Side-chain swaps in a nanobody designed against an Amaricoccus DNA transformation protein

The target was a DNA transformation protein from Amaricoccus, or possibly one domain of it: MLGGMAKARPEILDYYAELFEPLGVVEARRLFGGWQLLLDGRGFAFVISDVLYFRTDPPLRSELEGEGSRPFAYSRKDGREISTKLMSAPEADVDDPDALRAWAVRALAVG

The starting binder was a nanobody, numbered sequentially along its chain: QVQLQESGGGLVQAGGSLRLSCAASGIIDSIPTEAWYRQTPGKQRERIAIITINRITRYVDSVKGRFTISRDDAKNTMYLQMNSLIPEDTAVYYCNLLTVKKKTADEFWGRGTQVTVSS

This is the structural model for those sequences.
Amino acid sequence: MLGGMAKARPEILDYYAELFEPLGVVEARRLFGGWQLLLDGRGFAFVISDVLYFRTDPPLRSELEGEGSRPFAYSRKDGREISTKLMSAPEADVDDPDALRAWAVRALAVG
Amino acid sequence: QVQLQESGGGLVQAGGSLRLSCAASGIIDSIPTEAWYRQTPGKQRERIAIITINRITRYVDSVKGRFTISRDDAKNTMYLQMNSLIPEDTAVYYCNLLTVKKKTADEFWGRGTQVTVSS
Repeated sequence: MLGGMAKARPEILDYYAELFEPLGVVEARRLFGGWQLLLDGRGFAFVISDVLYFRTDPPLRSELEGEGSRPFAYSRKDGREISTKLMSAPEADVDDPDALRAWAVRALAVG
Repeated sequence: QVQLQESGGGLVQAGGSLRLSCAASGIIDSIPTEAWYRQTPGKQRERIAIITINRITRYVDSVKGRFTISRDDAKNTMYLQMNSLIPEDTAVYYCNLLTVKKKTADEFWGRGTQVTVSS
């Protein structure tokens, strides 16, 4: 059984995958301690520790920061902190499927 | 506000063909996804064909090769060409459209059209 030996697929991942299905064909794959979401084979988001993050470029990152989003960040063994291009969904939008779909389309447009 | 109206359903013998139409009215100010769903009594709606936000057409295995989704931009109408129909295709067929704006999205559904395939 895959889930029992590999980390179990979190239930919230299925919730987000179904939420984004109106945009196209959604897939999820394990990547970097979490789960990447892809639409039509294009990665656009991650679910890490039950938090939805969108892939960003500088303009999208800046807009999400203005909405209160925070980057996913982690510490390396040498104590260095790495801030990624992944930005959390705004708290105001986490329960709004239509807002999340709009952010996803923005994330899909990131080159 | 967008309104969707399906037409073209009806009774057809197995092996036959039908073309469903979905006419959209109202203002569409973004490029939408466009899809066909079907539902049999007691089951959840199943998406069977979609033109995705990336403009890629995709089908579920049960209809692949028999059904074709297409669009006529001039008529603001989406189509589902259904060939080689079998009794298992009997269902209410719904068209679906998702519009996406900068900060929100809206999903629209038609009222449905019955397709009945007799053996």

All structures and outcomes here were computed, and none was confirmed by experiment.

The first design combined the binder swaps Thr33→Asp in CDR1 and Thr52→His in CDR2, and gave a large predicted loss. Thr33 had hydrogen-bonded to the backbone of target Pro22 and rested against Leu23. Thr52 had lain against target Gly24 and Asp40, hydrogen-bonding to the latter. The variant could not be placed reliably on the target. A charge beside a hydrophobic residue or a ring in a snug site could each have been responsible. The starting nanobody remained the parent sequence, the best so far and the base for further swaps.

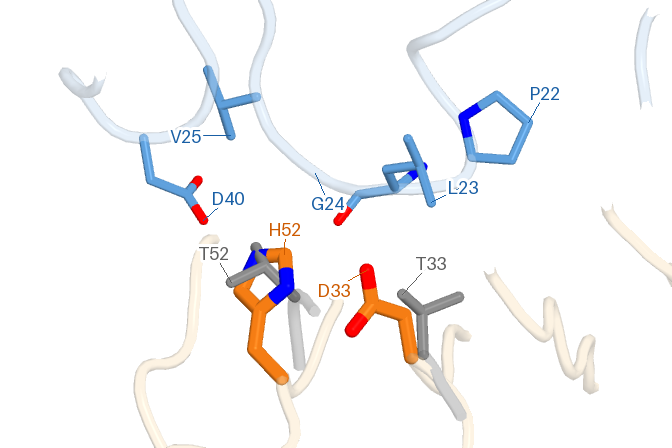
Thr33→Asp and Thr52→His laid onto the parent's pose near target Pro22, Leu23, Gly24 and Asp40, with old side chains gray, new ones orange and target residues blue. Each close-up shows one of several predicted models, with close polar atoms joined by dashes; the discussion ignores those that don't recur across predictions.

Asn54→Ala, in CDR2, was predicted to impair binding severely. The asparagine had touched target Asp40 and formed a hydrogen bond with it, whereas alanine left no dependable model of the complex. A methyl side chain can neither reach as far nor donate a hydrogen bond, so the hold on Asp40 probably mattered.

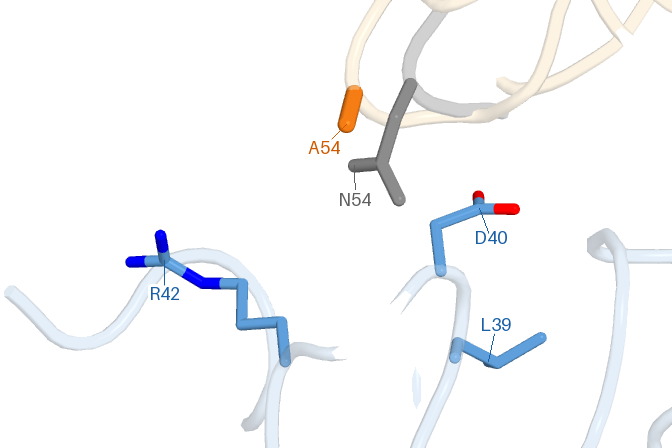
Asn54→Ala beside target Leu39, Asp40 and Arg42.

Lys102→Arg, in CDR3, brought a predicted gain. The lysine had only grazed target Glu63, Ala102 and Arg106. Arginine formed a salt bridge with Glu63 and leaned against Arg106. Its broad guanidinium group can pair with a carboxylate while lying alongside another arginine, which may explain why the nearby positive charge was tolerated. This design became the parent sequence.

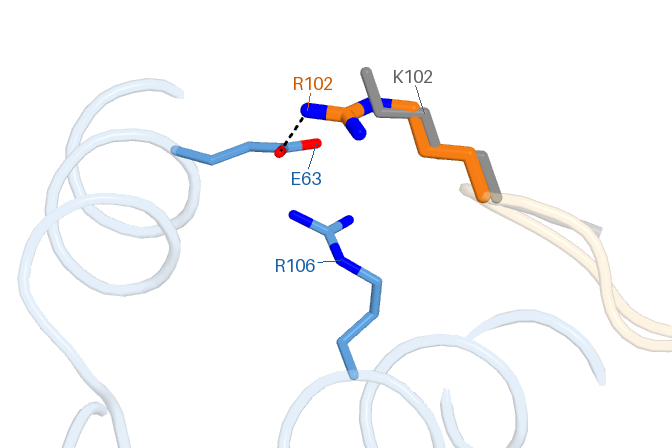
Lys102→Arg with target Glu63 and Arg106.

The design with Ile53→Val, in CDR2, was inferior by the score. Both residues made a main-chain hydrogen bond with target Leu23 and touched that leucine, but valine met target Leu108 in place of Val105. Being one carbon shorter, it may have filled this hydrophobic patch less well, even though binder Pro32 moved against target Val105. Isoleucine stayed.

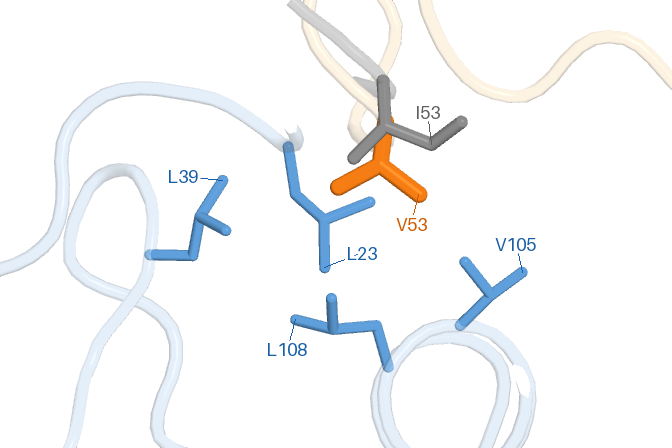
Ile53→Val among target Leu23, Leu39, Val105 and Leu108.

Ala105→Arg, in CDR3, was computed to be unfavorable. Alanine had sat against target Asp98, and their backbones had shared a hydrogen bond. With arginine, the binder's backbone bonded to the aspartate's side chain instead, and a positive charge arrived near target Arg101. Elsewhere, binder Thr33 lost its bond to target Pro22, and binder Arg102 replaced Lys103 as the partner of target Glu67. The long, charged side chain seemed to unsettle the fit, and it was not kept.

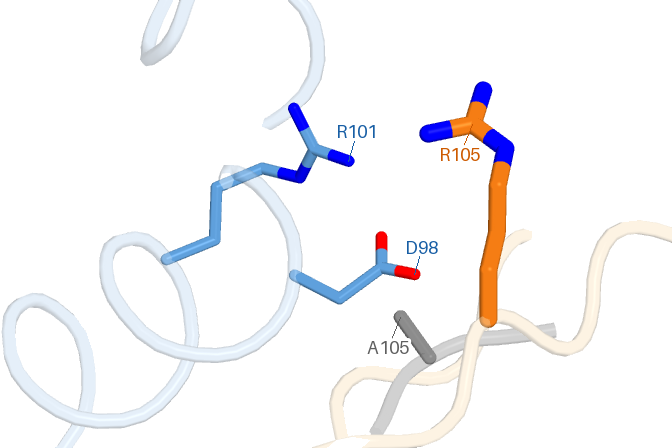
Ala105→Arg near target Asp98 and Arg101, with the old binder laid onto the new pose.

Pairing Ile50→Thr in CDR2 with Val100→Ile in CDR3 produced a large predicted loss. Ile50 had been only at the fringe of target Pro22 and Gly24, while Val100 had nestled against Ala102 and Val105 on a target helix. No credible binding geometry emerged for the variant. Added polarity at the first position or added bulk at the second might have done the harm, but the pair could not distinguish them.

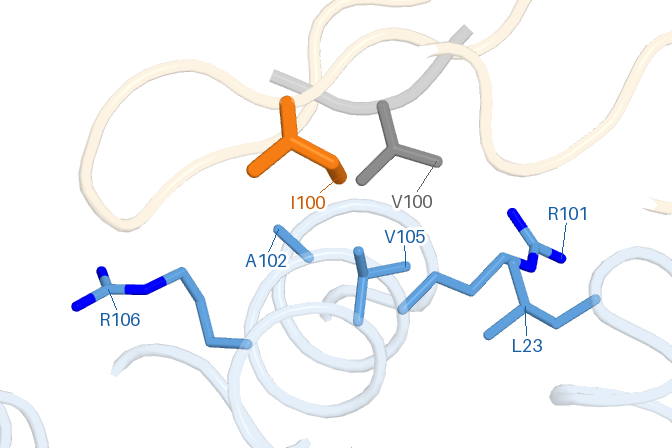
Val100→Ile beside target Leu23, Ala102 and Val105.

Ala105→Pro was predicted to impair binding. Proline still touched target Asp98, but the hydrogen bond between the backbones disappeared, as might be expected of a residue with no amide hydrogen and a restrictive ring. Binder Arg102 also switched its salt bridge from target Glu63 to Glu67. Together with the arginine result, this suggested that the backbone pairing at binder position 105 was worth preserving.

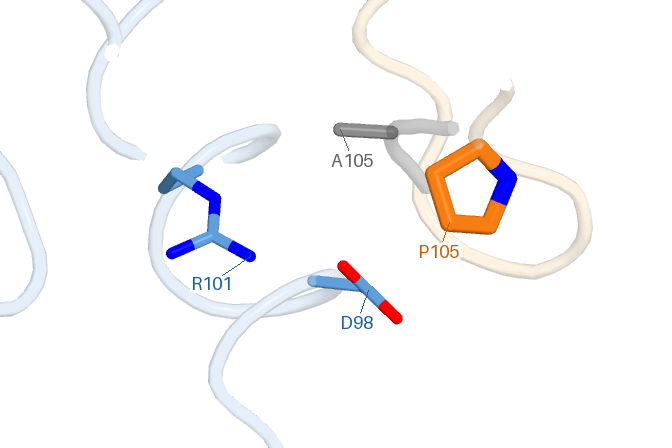
Ala105→Pro with target Asp98 and Arg101.

For Ile50→Met, the result was a predicted loss. Methionine settled against target Gly24, which isoleucine had scarcely reached. However, binder framework residue Arg47 lost its hydrogen bond to the backbone of that glycine, and binder Ala105 lost its backbone bond to target Asp98. The new packing, even with a new salt bridge from binder Lys103 to target Asp93, apparently did not repay those losses. The parent sequence was unchanged.

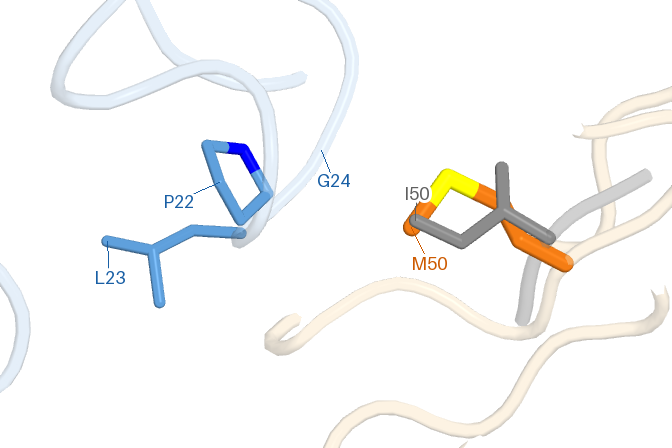
Ile50→Met near target Pro22, Leu23 and Gly24.

Ala105→Ser was superior by the score. Serine retained both the packing and the backbone pairing that alanine had made with target Asp98, and its hydroxyl added a hydrogen bond to the aspartate's side chain. Unlike arginine or proline, it offered a donor without much bulk, a charge or a constraint on the main chain, which likely explained the gain. It joined Arg102 in the parent sequence.

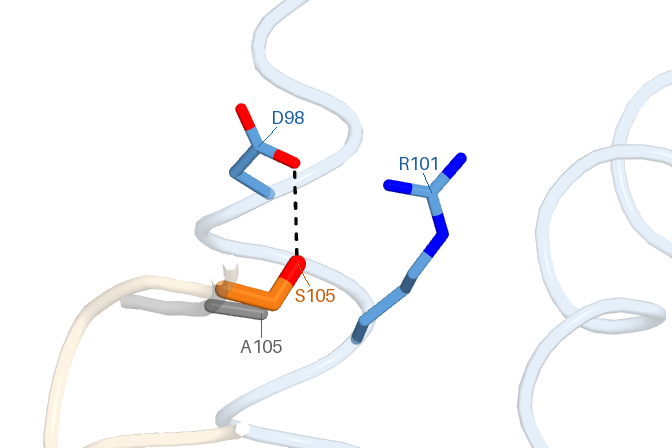
Ala105→Ser with target Asp98 and Arg101.

Asn54→Ile was computed to be unfavorable. Isoleucine spread across target Leu39, Asp40, Arg42 and Leu108, but could not reproduce asparagine's hydrogen bond to Asp40. Binder Ser105 also lost its backbone pairing with target Asp98. The extra packing may explain why isoleucine fared less badly than alanine, yet neither nonpolar residue matched the amide, and asparagine was retained.

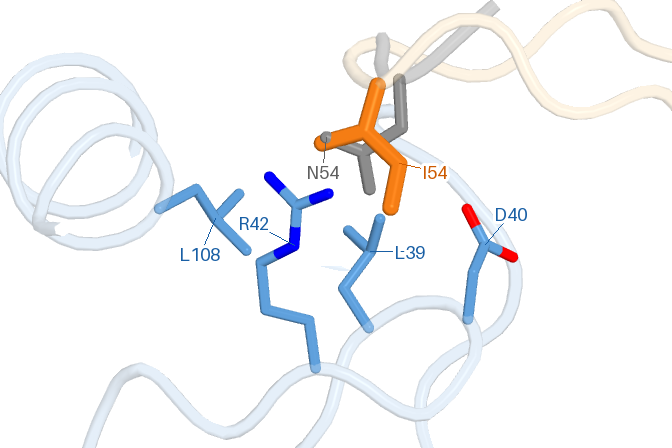
Asn54→Ile among target Leu39, Asp40, Arg42 and Leu108.

The design carrying Val100→Ala was inferior by the score. Valine had touched both Ala102 and Val105 of the target, while alanine reached only Val105. Binder Ile53 shifted from target Leu23 to Leu108, and binder Ser105 gave up its bond to the side chain of target Asp98, bonding to its backbone instead. Removing two methyl groups plausibly left the hydrophobic center underfilled, so the parent sequence kept valine.

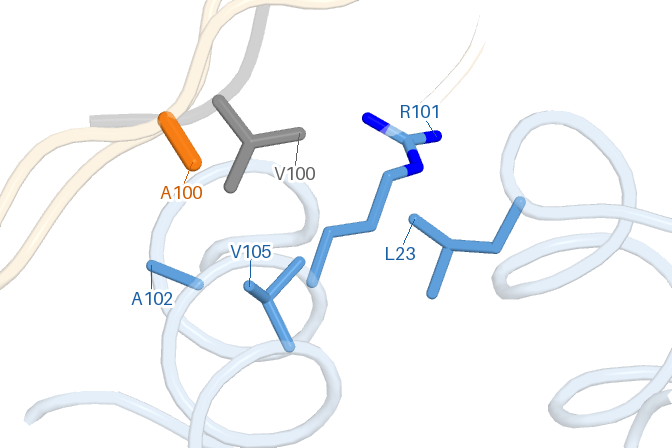
Val100→Ala beside target Leu23, Ala102 and Val105.

Two CDR3 swaps made together, Leu98→Val and Lys103→Arg, were predicted to improve binding. Leucine had lain against target Pro22 and Leu23, which the shorter valine only brushed. Arginine preserved lysine's salt bridge with target Glu67 and added packing against both that glutamate and target Trp103, a natural neighbor for a flat, cationic group. Binder Ser105 also gained a hydrogen bond to the backbone of target Asp98. Neither swap was tested alone, so the credit belonged to the pair, and both entered the parent sequence.

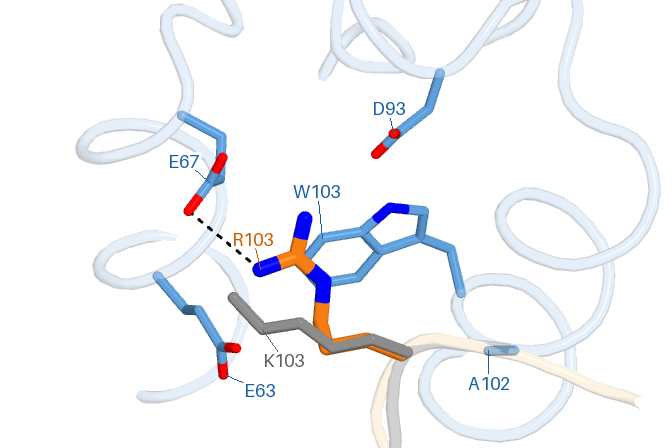
Lys103→Arg with target Glu67, Trp103 and nearby residues.

Ile53→Val, applied to this updated parent sequence, gave a large predicted loss. Valine kept the main-chain bond to target Leu23, touched Leu23 and Val105 as isoleucine had, and also met Leu108. Farther away, binder Ser105 lost its hydrogen bond to the side chain of target Asp98. These contacts did not explain the size of the drop, but isoleucine had now been preferred in two backgrounds.

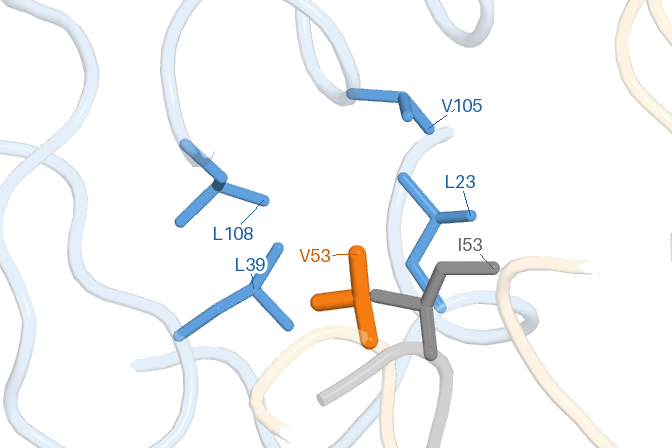
Ile53→Val in the updated parent, with target Leu23, Leu39, Val105 and Leu108.

Asn54→Ile, on the same parent sequence, was predicted to impair binding. Here asparagine had hydrogen-bonded to the backbone of target Leu39 as well as to Asp40. Isoleucine gave up both bonds for nonpolar contact with target Leu39, Asp40, Arg42 and Leu108. As before, binder Arg58 formed a salt bridge with target Asp40 without rescuing the design. Well-placed hydrogen bonds appeared to be worth more at this position than broader packing.

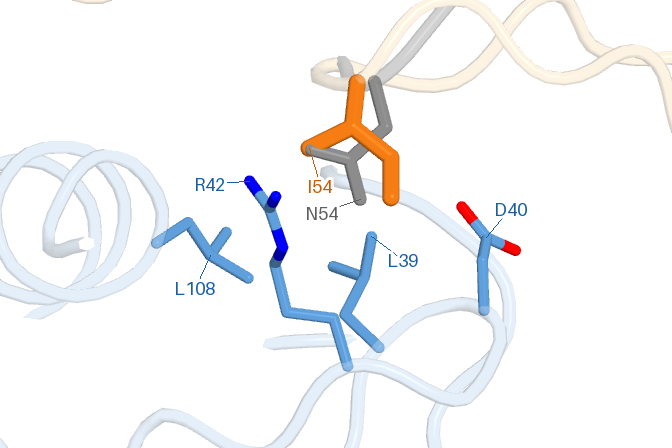
Asn54→Ile in the updated parent, with target Leu39, Asp40, Arg42 and Leu108.

The combination of Val98→Met and Ser105→Arg was computed to be strongly unfavorable. Methionine made firmer contact with target Pro22 than valine had. Arginine formed a salt bridge with target Asp98, but all of serine's hydrogen bonds to that residue vanished, including the backbone pairing, and the new charge lay close to target Arg101. The earlier loss with arginine at this position made it a suspect, though methionine could also have contributed. Neither swap was adopted.

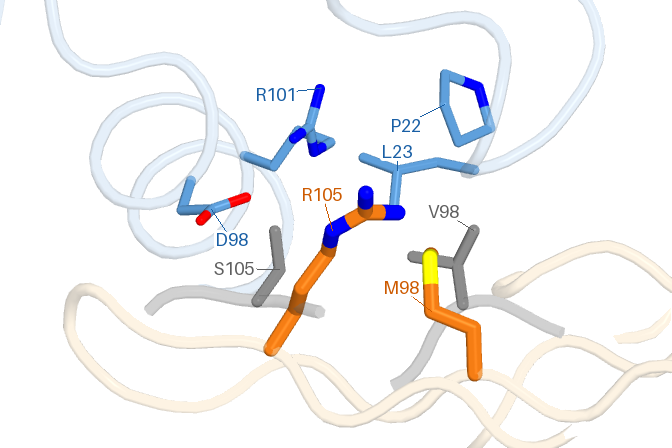
Val98→Met and Ser105→Arg with target Pro22, Leu23, Asp98 and Arg101.

Thr33→Ala led to a predicted loss. Alanine still touched target Leu23 but lacked the hydroxyl that had bonded to the backbone of Pro22. Binder Pro32 moved against target Leu23 and Val105, while binder Ile53 lost its packing on Leu23. The threonine's bond may therefore have helped to position the neighboring hydrophobic residues, and threonine stayed.

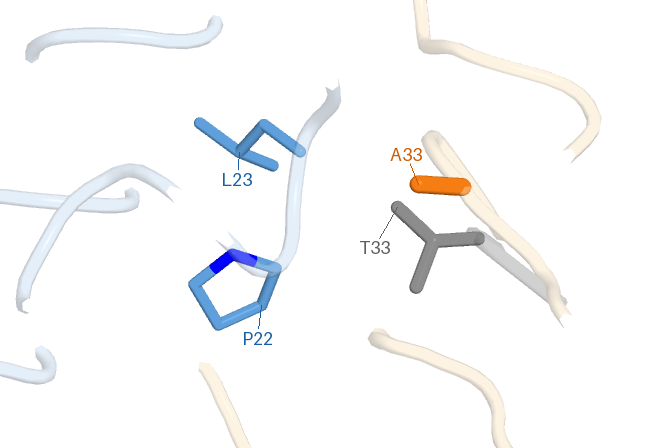
Thr33→Ala beside target Pro22 and Leu23.

Ile56→Gly, in CDR2, was inferior by the score and was set aside. Isoleucine had rested against target Asp40, whereas glycine made no lasting contact with the target. Binder Asn54 also lost both its packing and its hydrogen bond with Asp40. The isoleucine probably supported that polar contact, by covering it or by keeping the loop less flexible than glycine would.

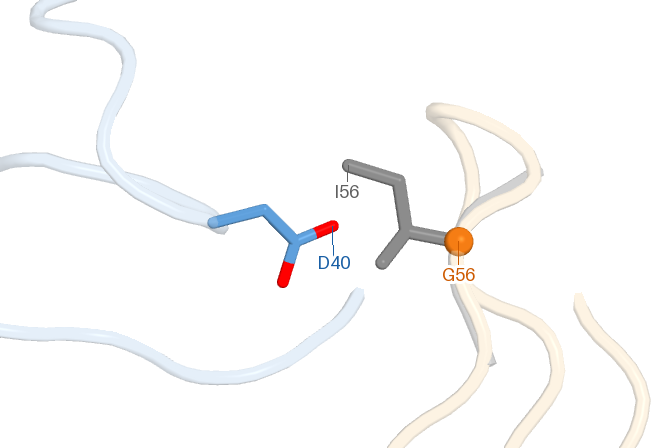
Ile56→Gly next to target Asp40.

Thr52→Trp was predicted to impair binding greatly. Threonine had fitted against target Gly24 and Asp40 and hydrogen-bonded to the aspartate. With tryptophan, no trustworthy arrangement of the complex was found. The indole was probably too large for the site, a reading consistent with the earlier design that placed histidine here alongside another swap.

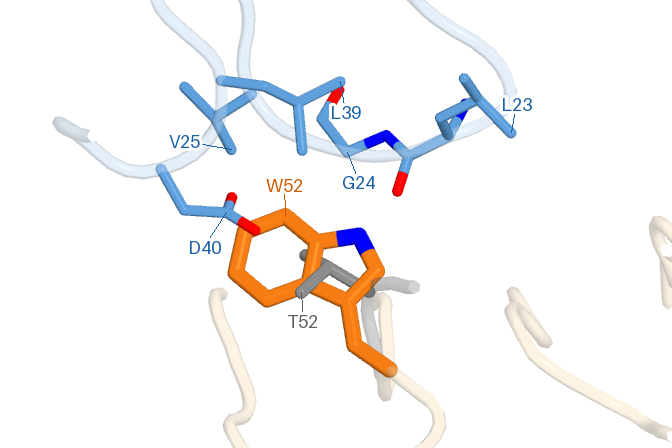
Thr52→Trp laid onto the parent's pose, near target Leu23, Gly24, Leu39 and Asp40.

The best design overall carried Leu98→Val, Lys102→Arg, Lys103→Arg and Ala105→Ser, all in CDR3. It was far superior to the start by the score, and its interface was predicted with confidence.

Its sequence was: QVQLQESGGGLVQAGGSLRLSCAASGIIDSIPTEAWYRQTPGKQRERIAIITINRITRYVDSVKGRFTISRDDAKNTMYLQMNSLIPEDTAVYYCNLVTVKRRTSDEFWGRGTQVTVSS

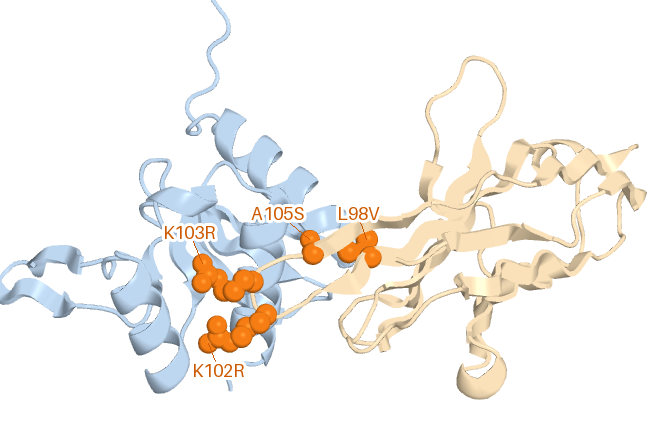
The whole final complex, with the target pale blue, the binder pale orange and the side chains that differ from the start as orange spheres.

Around the target's Pro22 to Gly24 and Leu39 to Asp40, the predictions favored compact hydrogen-bonding side chains: binder Thr33 for the backbone of Pro22, and Thr52 and Asn54 for Asp40, supported by Ile56. Binder Arg47 also bonded to the target backbone here but was never varied. The hydrophobic patch of target Leu23, Ala102 and Val105 was best served by branched residues of the right size, Ile53 and Val100.

Along the target's acidic helical surface, the predictions favored arginine at binder position 102 for Glu63 and, in combination with Val98, at position 103 for Glu67 and Trp103. Target Asp98, with Arg101 nearby, was better met by a serine at binder position 105 that preserved the backbone pairing. The changes they disfavored were a bulky ring at binder position 52, nonpolar replacements at 33 and 54, smaller residues at 53, 56 and 100, methionine at 50, and arginine or proline at 105.